Tuning a minibinder against a peptidase M28 domain-containing protein

The target is a peptidase M28 domain-containing protein.

Target sequence: MTKTFGTALNCIDGRTQIPVTKWLKRHFGVDYVDLITEPGMDRVLSQATYIELDRIRKNAVISIEAHHSKVIVVVGHYDCAANPVSDEQHFKDIQASVQTVRSWCLPVVVVGLWVDQFSDVYVIC

Starting minibinder, the first baseline: NLAFLINHLADLIKVAAVLIKNYIEAVQRYLEGSGEDPEDILEEIRRLKQAIKNSIEDIEITIKKIERKIKEQGQ

This is the structural model for those sequences.
Amino acid sequence: MTKTFGTALNCIDGRTQIPVTKWLKRHFGVDYVDLITEPGMDRVLSQATYIELDRIRKNAVISIEAHHSKVIVVVGHYDCAANPVSDEQHFKDIQASVQTVRSWCLPVVVVGLWVDQFSDVYVIC
Amino acid sequence: NLAFLINHLADLIKVAAVLIKNYIEAVQRYLEGSGEDPEDILEEIRRLKQAIKNSIEDIEITIKKIERKIKEQGQ
Repeated sequence: MTKTFGTALNCIDGRTQIPVTKWLKRHFGVDYVDLITEPGMDRVLSQATYIELDRIRKNAVISIEAHHSKVIVVVGHYDCAANPVSDEQHFKDIQASVQTVRSWCLPVVVVGLWVDQFSDVYVIC
Repeated sequence: NLAFLINHLADLIKVAAVLIKNYIEAVQRYLEGSGEDPEDILEEIRRLKQAIKNSIEDIEITIKKIERKIKEQGQ
């Protein structure tokens, strides 16, 4: 019986980790989630320099190559200290972040997620 | 707000479409004998079936939220 993985490009904020893991289990049936974090990941992936992006990309490649992860999610969330912008700007940051991750041409679907103040998870792109 | 929910619904539908595509491909691999352990493919199919069901439930919930928002705005 093969164990399955998903990959989360997530904020360090602990309020998001369980909701995102539950979403991946619910919608992709994964057993495990490889968690790759930055403070304000949606800001980082939308605005980052080459150096920051390269480190995140290399970790995502490890998740895909070593664990055969089936999906990458990019996560933004409410009340983010490292990206203290409106909800609407977060949605734009998530969309730009997903485009950045898709530009890496990895053989997996990439989904943008929003975690709100009630721990509800929404698909943005 | 209503625009957010409509966009979310559209994107949930896209997620469901990915799951259905993966389900079809897994069934094809099982039927064609891909060289993989057939028991592992059957487990994958089972998990995809449950994930599709869950995505359909979330689509339905989102539709109900949209209907509630329309009613609250009145017309």

All structures and effects on binding described here are computed predictions, not laboratory measurements.

What happens with Asn1Trp, which puts a large aromatic side chain at the binder's N-terminus?

Result: Predicted affinity decreases. Neither asparagine nor tryptophan makes lasting contact with the target from this loop position. Elsewhere, binder Asp11 loses its contact with target Ile124, but the contacts offer no clear explanation. The baseline stays.

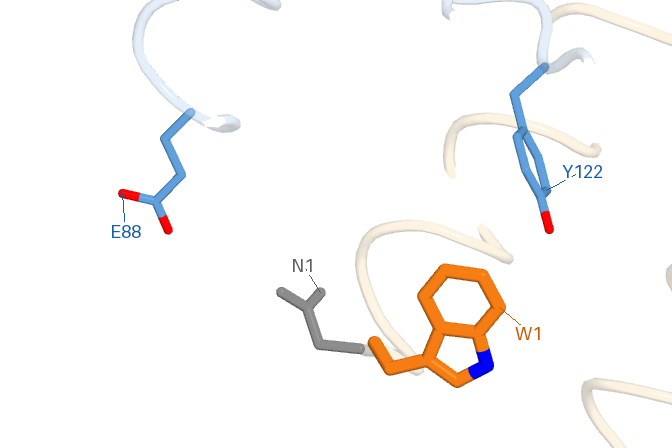
Asn1Trp, with the old side chain in gray, the new one in orange, and target Glu88 and Tyr122 in blue. These views use one predicted model apiece and draw its polar contacts as dashes; some don't hold up in repeat predictions, and the text doesn't count them.

How does His8Phe, a swap of aromatic rings in the binder's first helix, affect the complex?

Result: Predicted affinity is far lower, and the mutation is dropped. His8 lies against target Tyr122 and Val123 and hydrogen bonds to the Val123 backbone. With phenylalanine, the binder cannot be placed reliably. The new ring has no polar atoms, so the missing hydrogen bond is a likely cause.

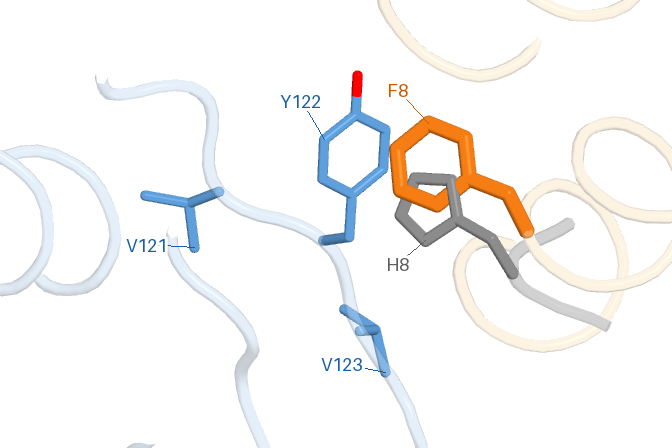
His8Phe, shown with target Val121, Tyr122 and Val123.

What does Asn54Asp, which turns an amide into an acid, do in the second helix?

Result: This candidate is predicted to bind far more weakly and is set aside. Asn54 rests against target Arg26, hydrogen bonding to it through both side chain and backbone. The aspartate version has no dependable binding mode. Despite its complementary charge, aspartate cannot donate a hydrogen bond, which may be what the Arg26 backbone needs.

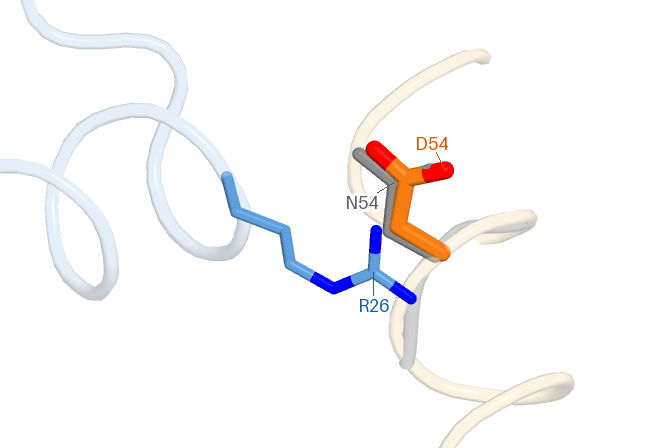
Asn54Asp, shown with target Arg26.

What if His8Tyr in the first helix is paired with Asp40Ala in the second?

Result: Predicted affinity decreases sharply, so neither is kept. In the baseline, His8 bonds to the backbone of target Val123, while Asp40 only grazes target Met1 and Thr2. The candidate's position on the target is uncertain. The phenylalanine result casts suspicion on position 8, though the two mutations are not separated here.

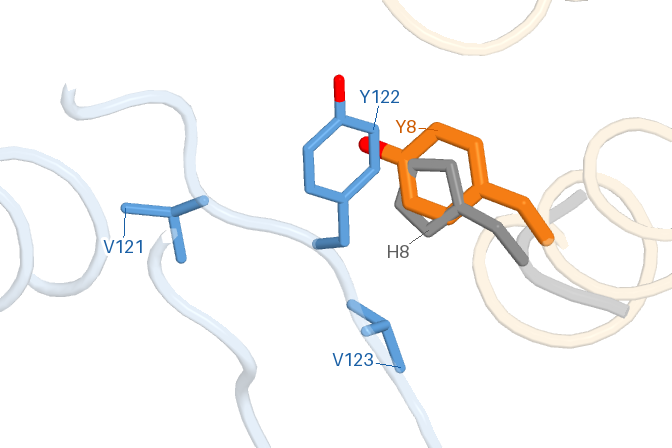
His8Tyr, shown with target Val121, Tyr122 and Val123.

How do Val15Met and Asn54Gly, one in each helix, fare together?

Result: The pair is predicted to destabilize the complex greatly, and the baseline stands. Val15 normally sits among the target's hydrophobic Phe28, Val111 and Val123, and Asn54 holds target Arg26. No trustworthy arrangement emerges for the candidate. Methionine might crowd its site, while glycine removes a bonding side chain and tends to loosen helices. Either could be responsible.

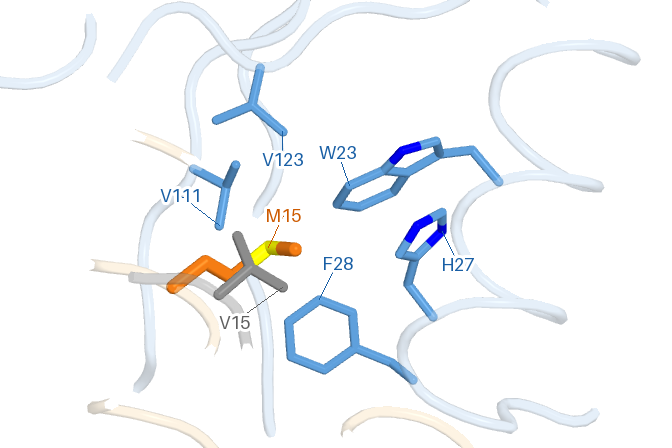
Val15Met, shown with target Trp23, His27, Phe28, Val111 and Val123.

What comes of Arg47Lys, which trades one positive side chain for another in the second helix?

Result: Predicted affinity is about the same, and the baseline keeps arginine. Arg47 forms a salt bridge with target Asp31 and hydrogen bonds to target Thr4 and the Gly29 backbone. Lysine retains only the salt bridge, suggesting that charge matters more here than those hydrogen bonds.

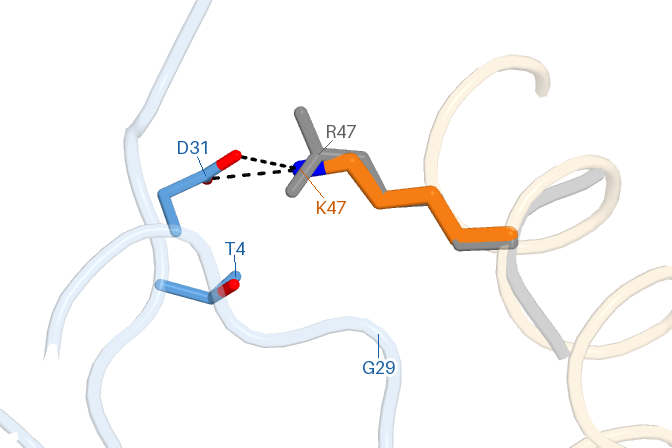
Arg47Lys, shown with target Thr4, Gly29 and Asp31.

What about combining His8Leu with Asn54Asp?

Result: Predicted affinity is much lower, and both are discarded. The original side chains bond to the target backbone at Val123 and Arg26, whereas neither replacement can donate a hydrogen bond, and the modelled complex becomes unreliable. Asn54Asp alone already causes a large drop, so leucine's share is unknown.

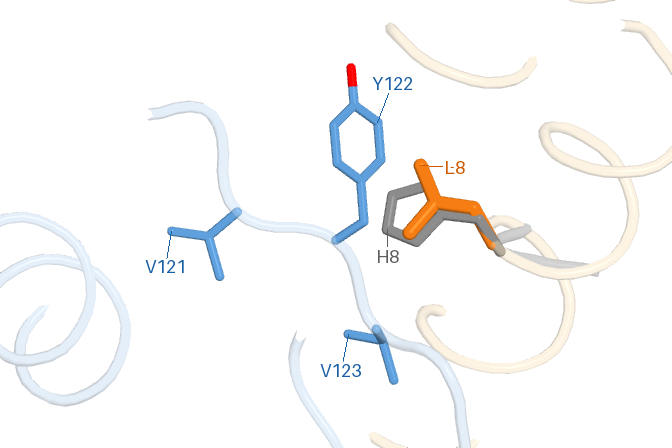
His8Leu, with the candidate overlaid on the baseline's pose, beside target Val121, Tyr122 and Val123.

How does the binder respond to Asp58Gln, which removes a negative charge from the second helix?

Result: It is predicted to bind more weakly, so Asp58 stays. Aspartate makes a salt bridge with target Arg26 and both touches and hydrogen bonds to target His27. Glutamine merely leans on His27, and the backbone of binder Asn54 also loses its bond to Arg26. The acid appears to help organize this polar patch.

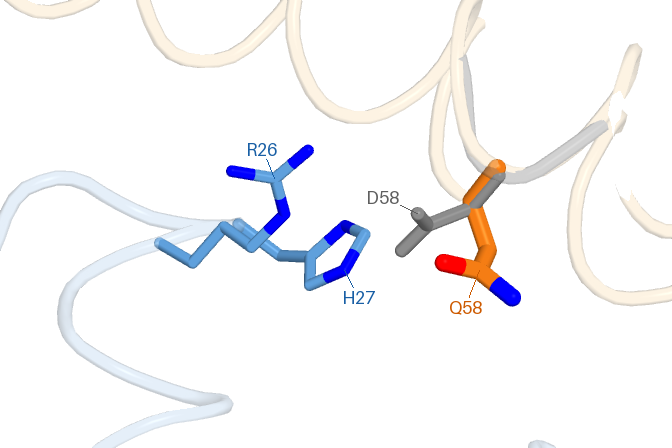
Asp58Gln, shown with target Arg26 and His27.

What happens when His8Leu and Arg47Leu put a leucine in each helix?

Result: The combination is expected to reduce affinity greatly and is not carried forward. Leucine's side chain can reproduce neither the His8 hydrogen bond to target Val123 nor the Arg47 salt bridge to target Asp31. The binder finds no convincing placement, and either loss could contribute.

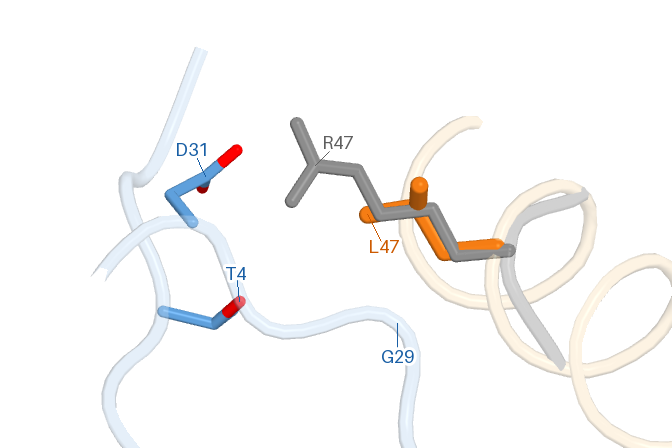
Arg47Leu, with the candidate overlaid on the baseline's pose, beside target Thr4, Gly29 and Asp31.

What is the effect of Asn54Leu, a nonpolar replacement of similar size?

Result: Predicted affinity decreases steeply, and Asn54 remains. Where asparagine bonds to target Arg26, leucine leaves the binding geometry unresolved. Aspartate and leucine both resemble asparagine in shape, so their shared outcome points to the amide group as the important feature.

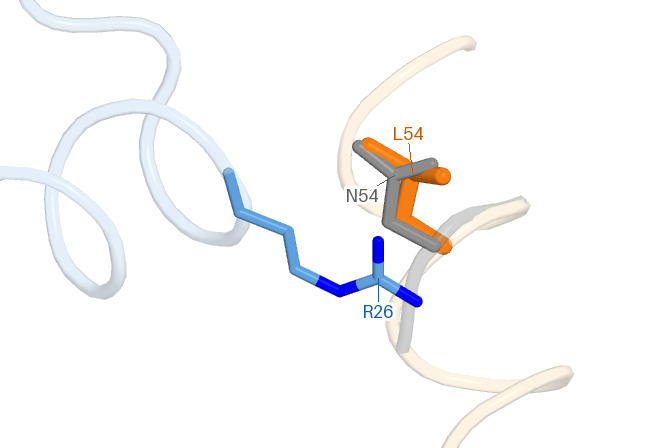
Asn54Leu, shown with target Arg26.

How does Val18Ser, a smaller and more polar residue in the first helix, compare with the baseline?

Result: Its predicted affinity is lower, so valine is retained. Val18 nestles against Val109 on a target strand, which serine hardly reaches. Reduced hydrophobic contact is the probable cost.

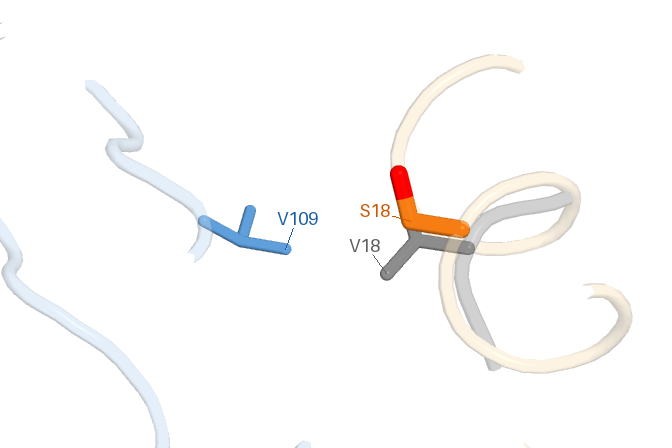
Val18Ser, shown with target Val109.

What does His8Asn, which replaces the ring with a small amide, do?

Result: It is expected to reduce affinity, though less severely than His8Phe. Asparagine preserves the hydrogen bond to the target's Val123 backbone and the contact with Tyr122, but gives up the packing against Val123. Histidine, which stays, seems to suit this site because it supplies both the polar bond and a ring's surface.

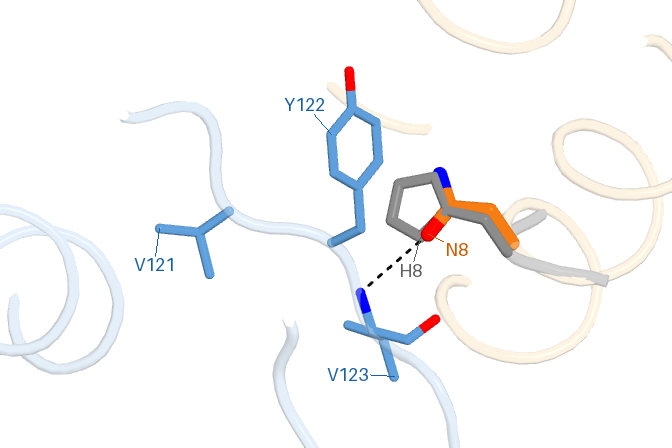
His8Asn, shown with target Val121, Tyr122 and Val123.

What follows from Glu57Tyr in the second helix?

Result: The mutation is predicted to destabilize the complex and is left out. Glu57 forms a salt bridge with target Arg26, while the neutral tyrosine only brushes it. As at position 58, the arginine appears to prefer an acidic partner.

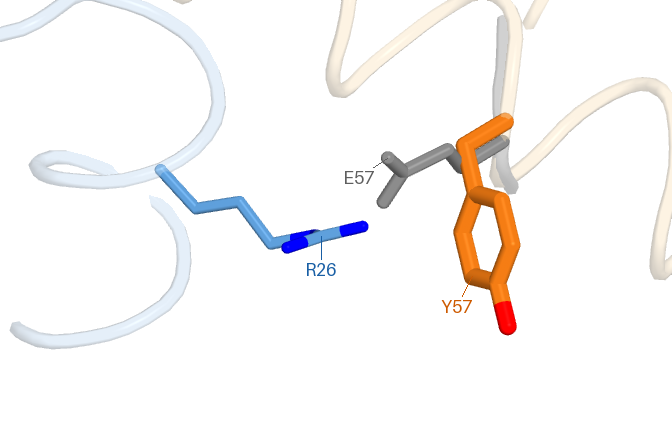
Glu57Tyr, shown with target Arg26.

What happens with Asn22Arg, which puts a long, positive side chain in the first helix?

Result: Predicted affinity increases, and this candidate becomes the baseline. Asn22 has no consistent contact with the target, but arginine hydrogen bonds to the backbone of Lys70 in a target loop. Its extra reach probably explains the gain, which comes even though binder Asp11 loses contact with target Ile124.

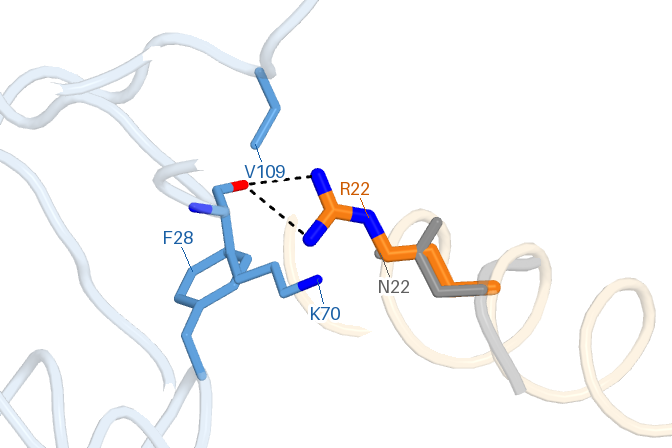
Asn22Arg, shown with target Phe28, Lys70 and Val109.

How do Arg47Lys and Ser55Thr, both in the second helix, change this baseline?

Result: The candidate is predicted to bind more tightly, and both mutations carry forward. Lys47 again keeps only the salt bridge to target Asp31. Thr55 retains serine's hydrogen bond to target His27 and, with an extra methyl group, also presses against that residue. Binder Leu12 gains contact with target Val123. Arg47Lys was neutral on the earlier baseline, which hints at threonine as the source, but Ser55Thr is not tested alone.

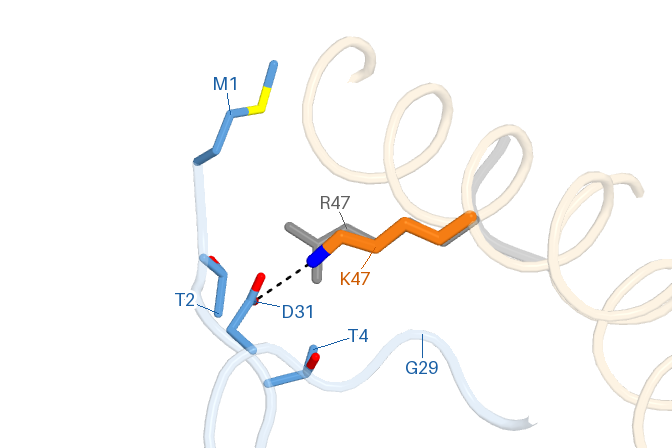
Arg47Lys, shown with target Met1, Thr2, Thr4, Gly29 and Asp31.

What if Thr55Ser restores the serine while Lys65Leu alters a site farther along the same helix?

Result: Predicted affinity is lower, so Thr55 and Lys65 stay. Serine still hydrogen bonds to target His27 but loses the close packing, and leucine gives up the faint contact of Lys65 with target Tyr122. Binder Val15 replaces Leu12 against target Val123. This fits a useful role for threonine's methyl group, although Lys65Leu may also contribute.

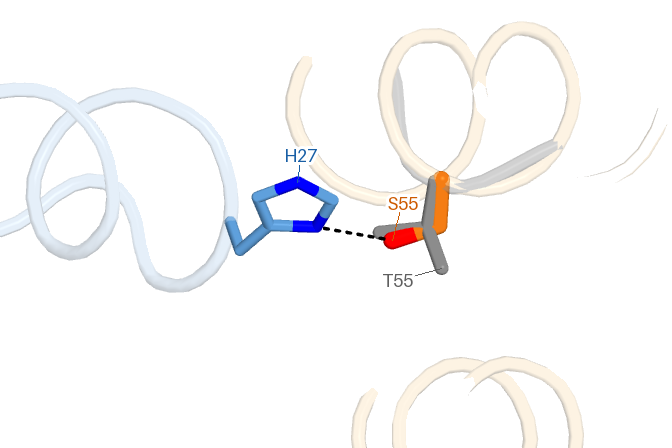
Thr55Ser, shown with target His27.

What does Asp11Asn, which turns an acid into an amide, do in the first helix?

Result: It is expected to enhance affinity and joins the baseline. Both residues lie against target Val123 and Cys125, but asparagine adds a hydrogen bond to the target's Ile124 backbone, plausibly because its amide can act as a donor. Binder Asn7 now bonds to that backbone too, binder Asp40 bonds to the backbone of target Thr2, and binder Ala51 meets target Phe28. Binder Leu12 loses its contact with target Val123.

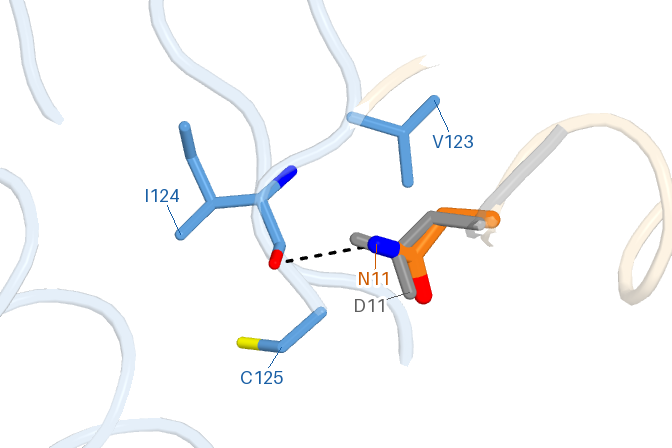
Asp11Asn, shown with target Val123, Ile124 and Cys125.

How does Leu19Gln, a polar replacement in the first helix, affect the complex?

Result: Predicted affinity is essentially unchanged, and leucine stays. Leu19 rests against target His27 and Phe28. Glutamine keeps the Phe28 contact and exchanges packing against His27 for a hydrogen bond to its backbone, while binder Asp40 loses its bond to the target's Thr2 backbone. The gains and losses may simply cancel.

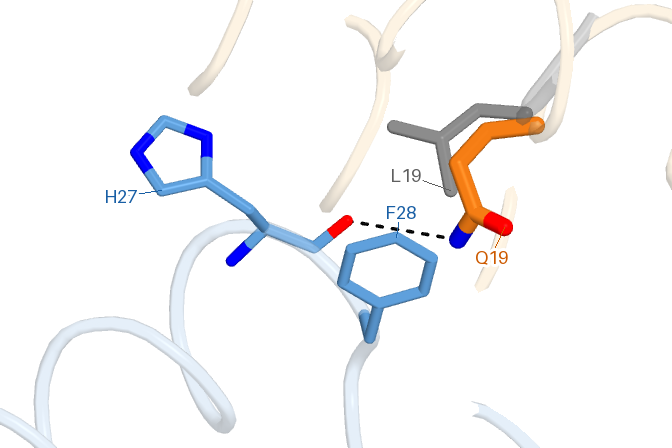
Leu19Gln, shown with target His27 and Phe28.

The best design overall carries Asp11Asn, Asn22Arg, Arg47Lys and Ser55Thr. Its predicted affinity is far higher than that of the starting design, and its interface is modelled with confidence.

Final sequence: NLAFLINHLANLIKVAAVLIKRYIEAVQRYLEGSGEDPEDILEEIRKLKQAIKNTIEDIEITIKKIERKIKEQGQ

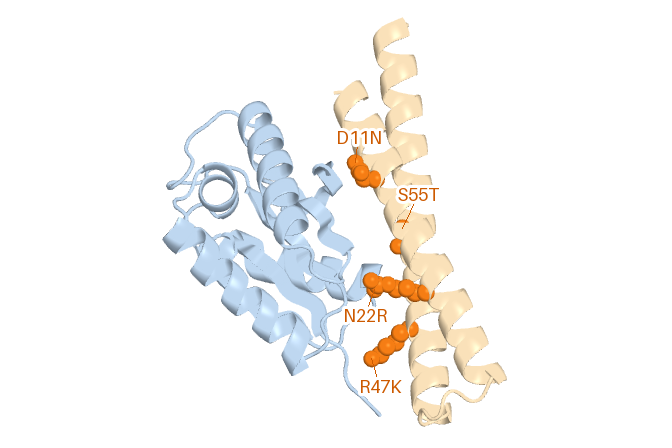
The whole final complex, with the target in pale blue, the binder in pale orange, and side chains that differ from the start as orange spheres.

On the binder's first helix, the predictions favor side chains that hydrogen bond to the target's backbone: His8 to Val123, Asn7 and Asn11 to Ile124, and the long Arg22 to Lys70. Hydrophobic contacts accompany them, with binder Phe4 against target Phe91, Tyr122 and Ile124, binder Val15 and Leu19 against target Phe28, and binder Val18 against target Val109. Position 19 also accepts glutamine.

On the second helix, they favor an amide at position 54 and acids at 57 and 58, all engaging target Arg26. Threonine appears to suit position 55 beside target His27, and either lysine or arginine at 47 can pair with target Asp31.

The changes to avoid most are replacing binder His8 or Asn54, even with residues of similar shape. Neutral replacements for Glu57 or Asp58, serine at 18 and tryptophan at 1 also lower predicted affinity. Overall, the predictions favor a binder that offers well-placed hydrogen bond donors to the target's backbone and opposite charges to its Arg26 and Asp31, while keeping the nearby hydrophobic surface covered.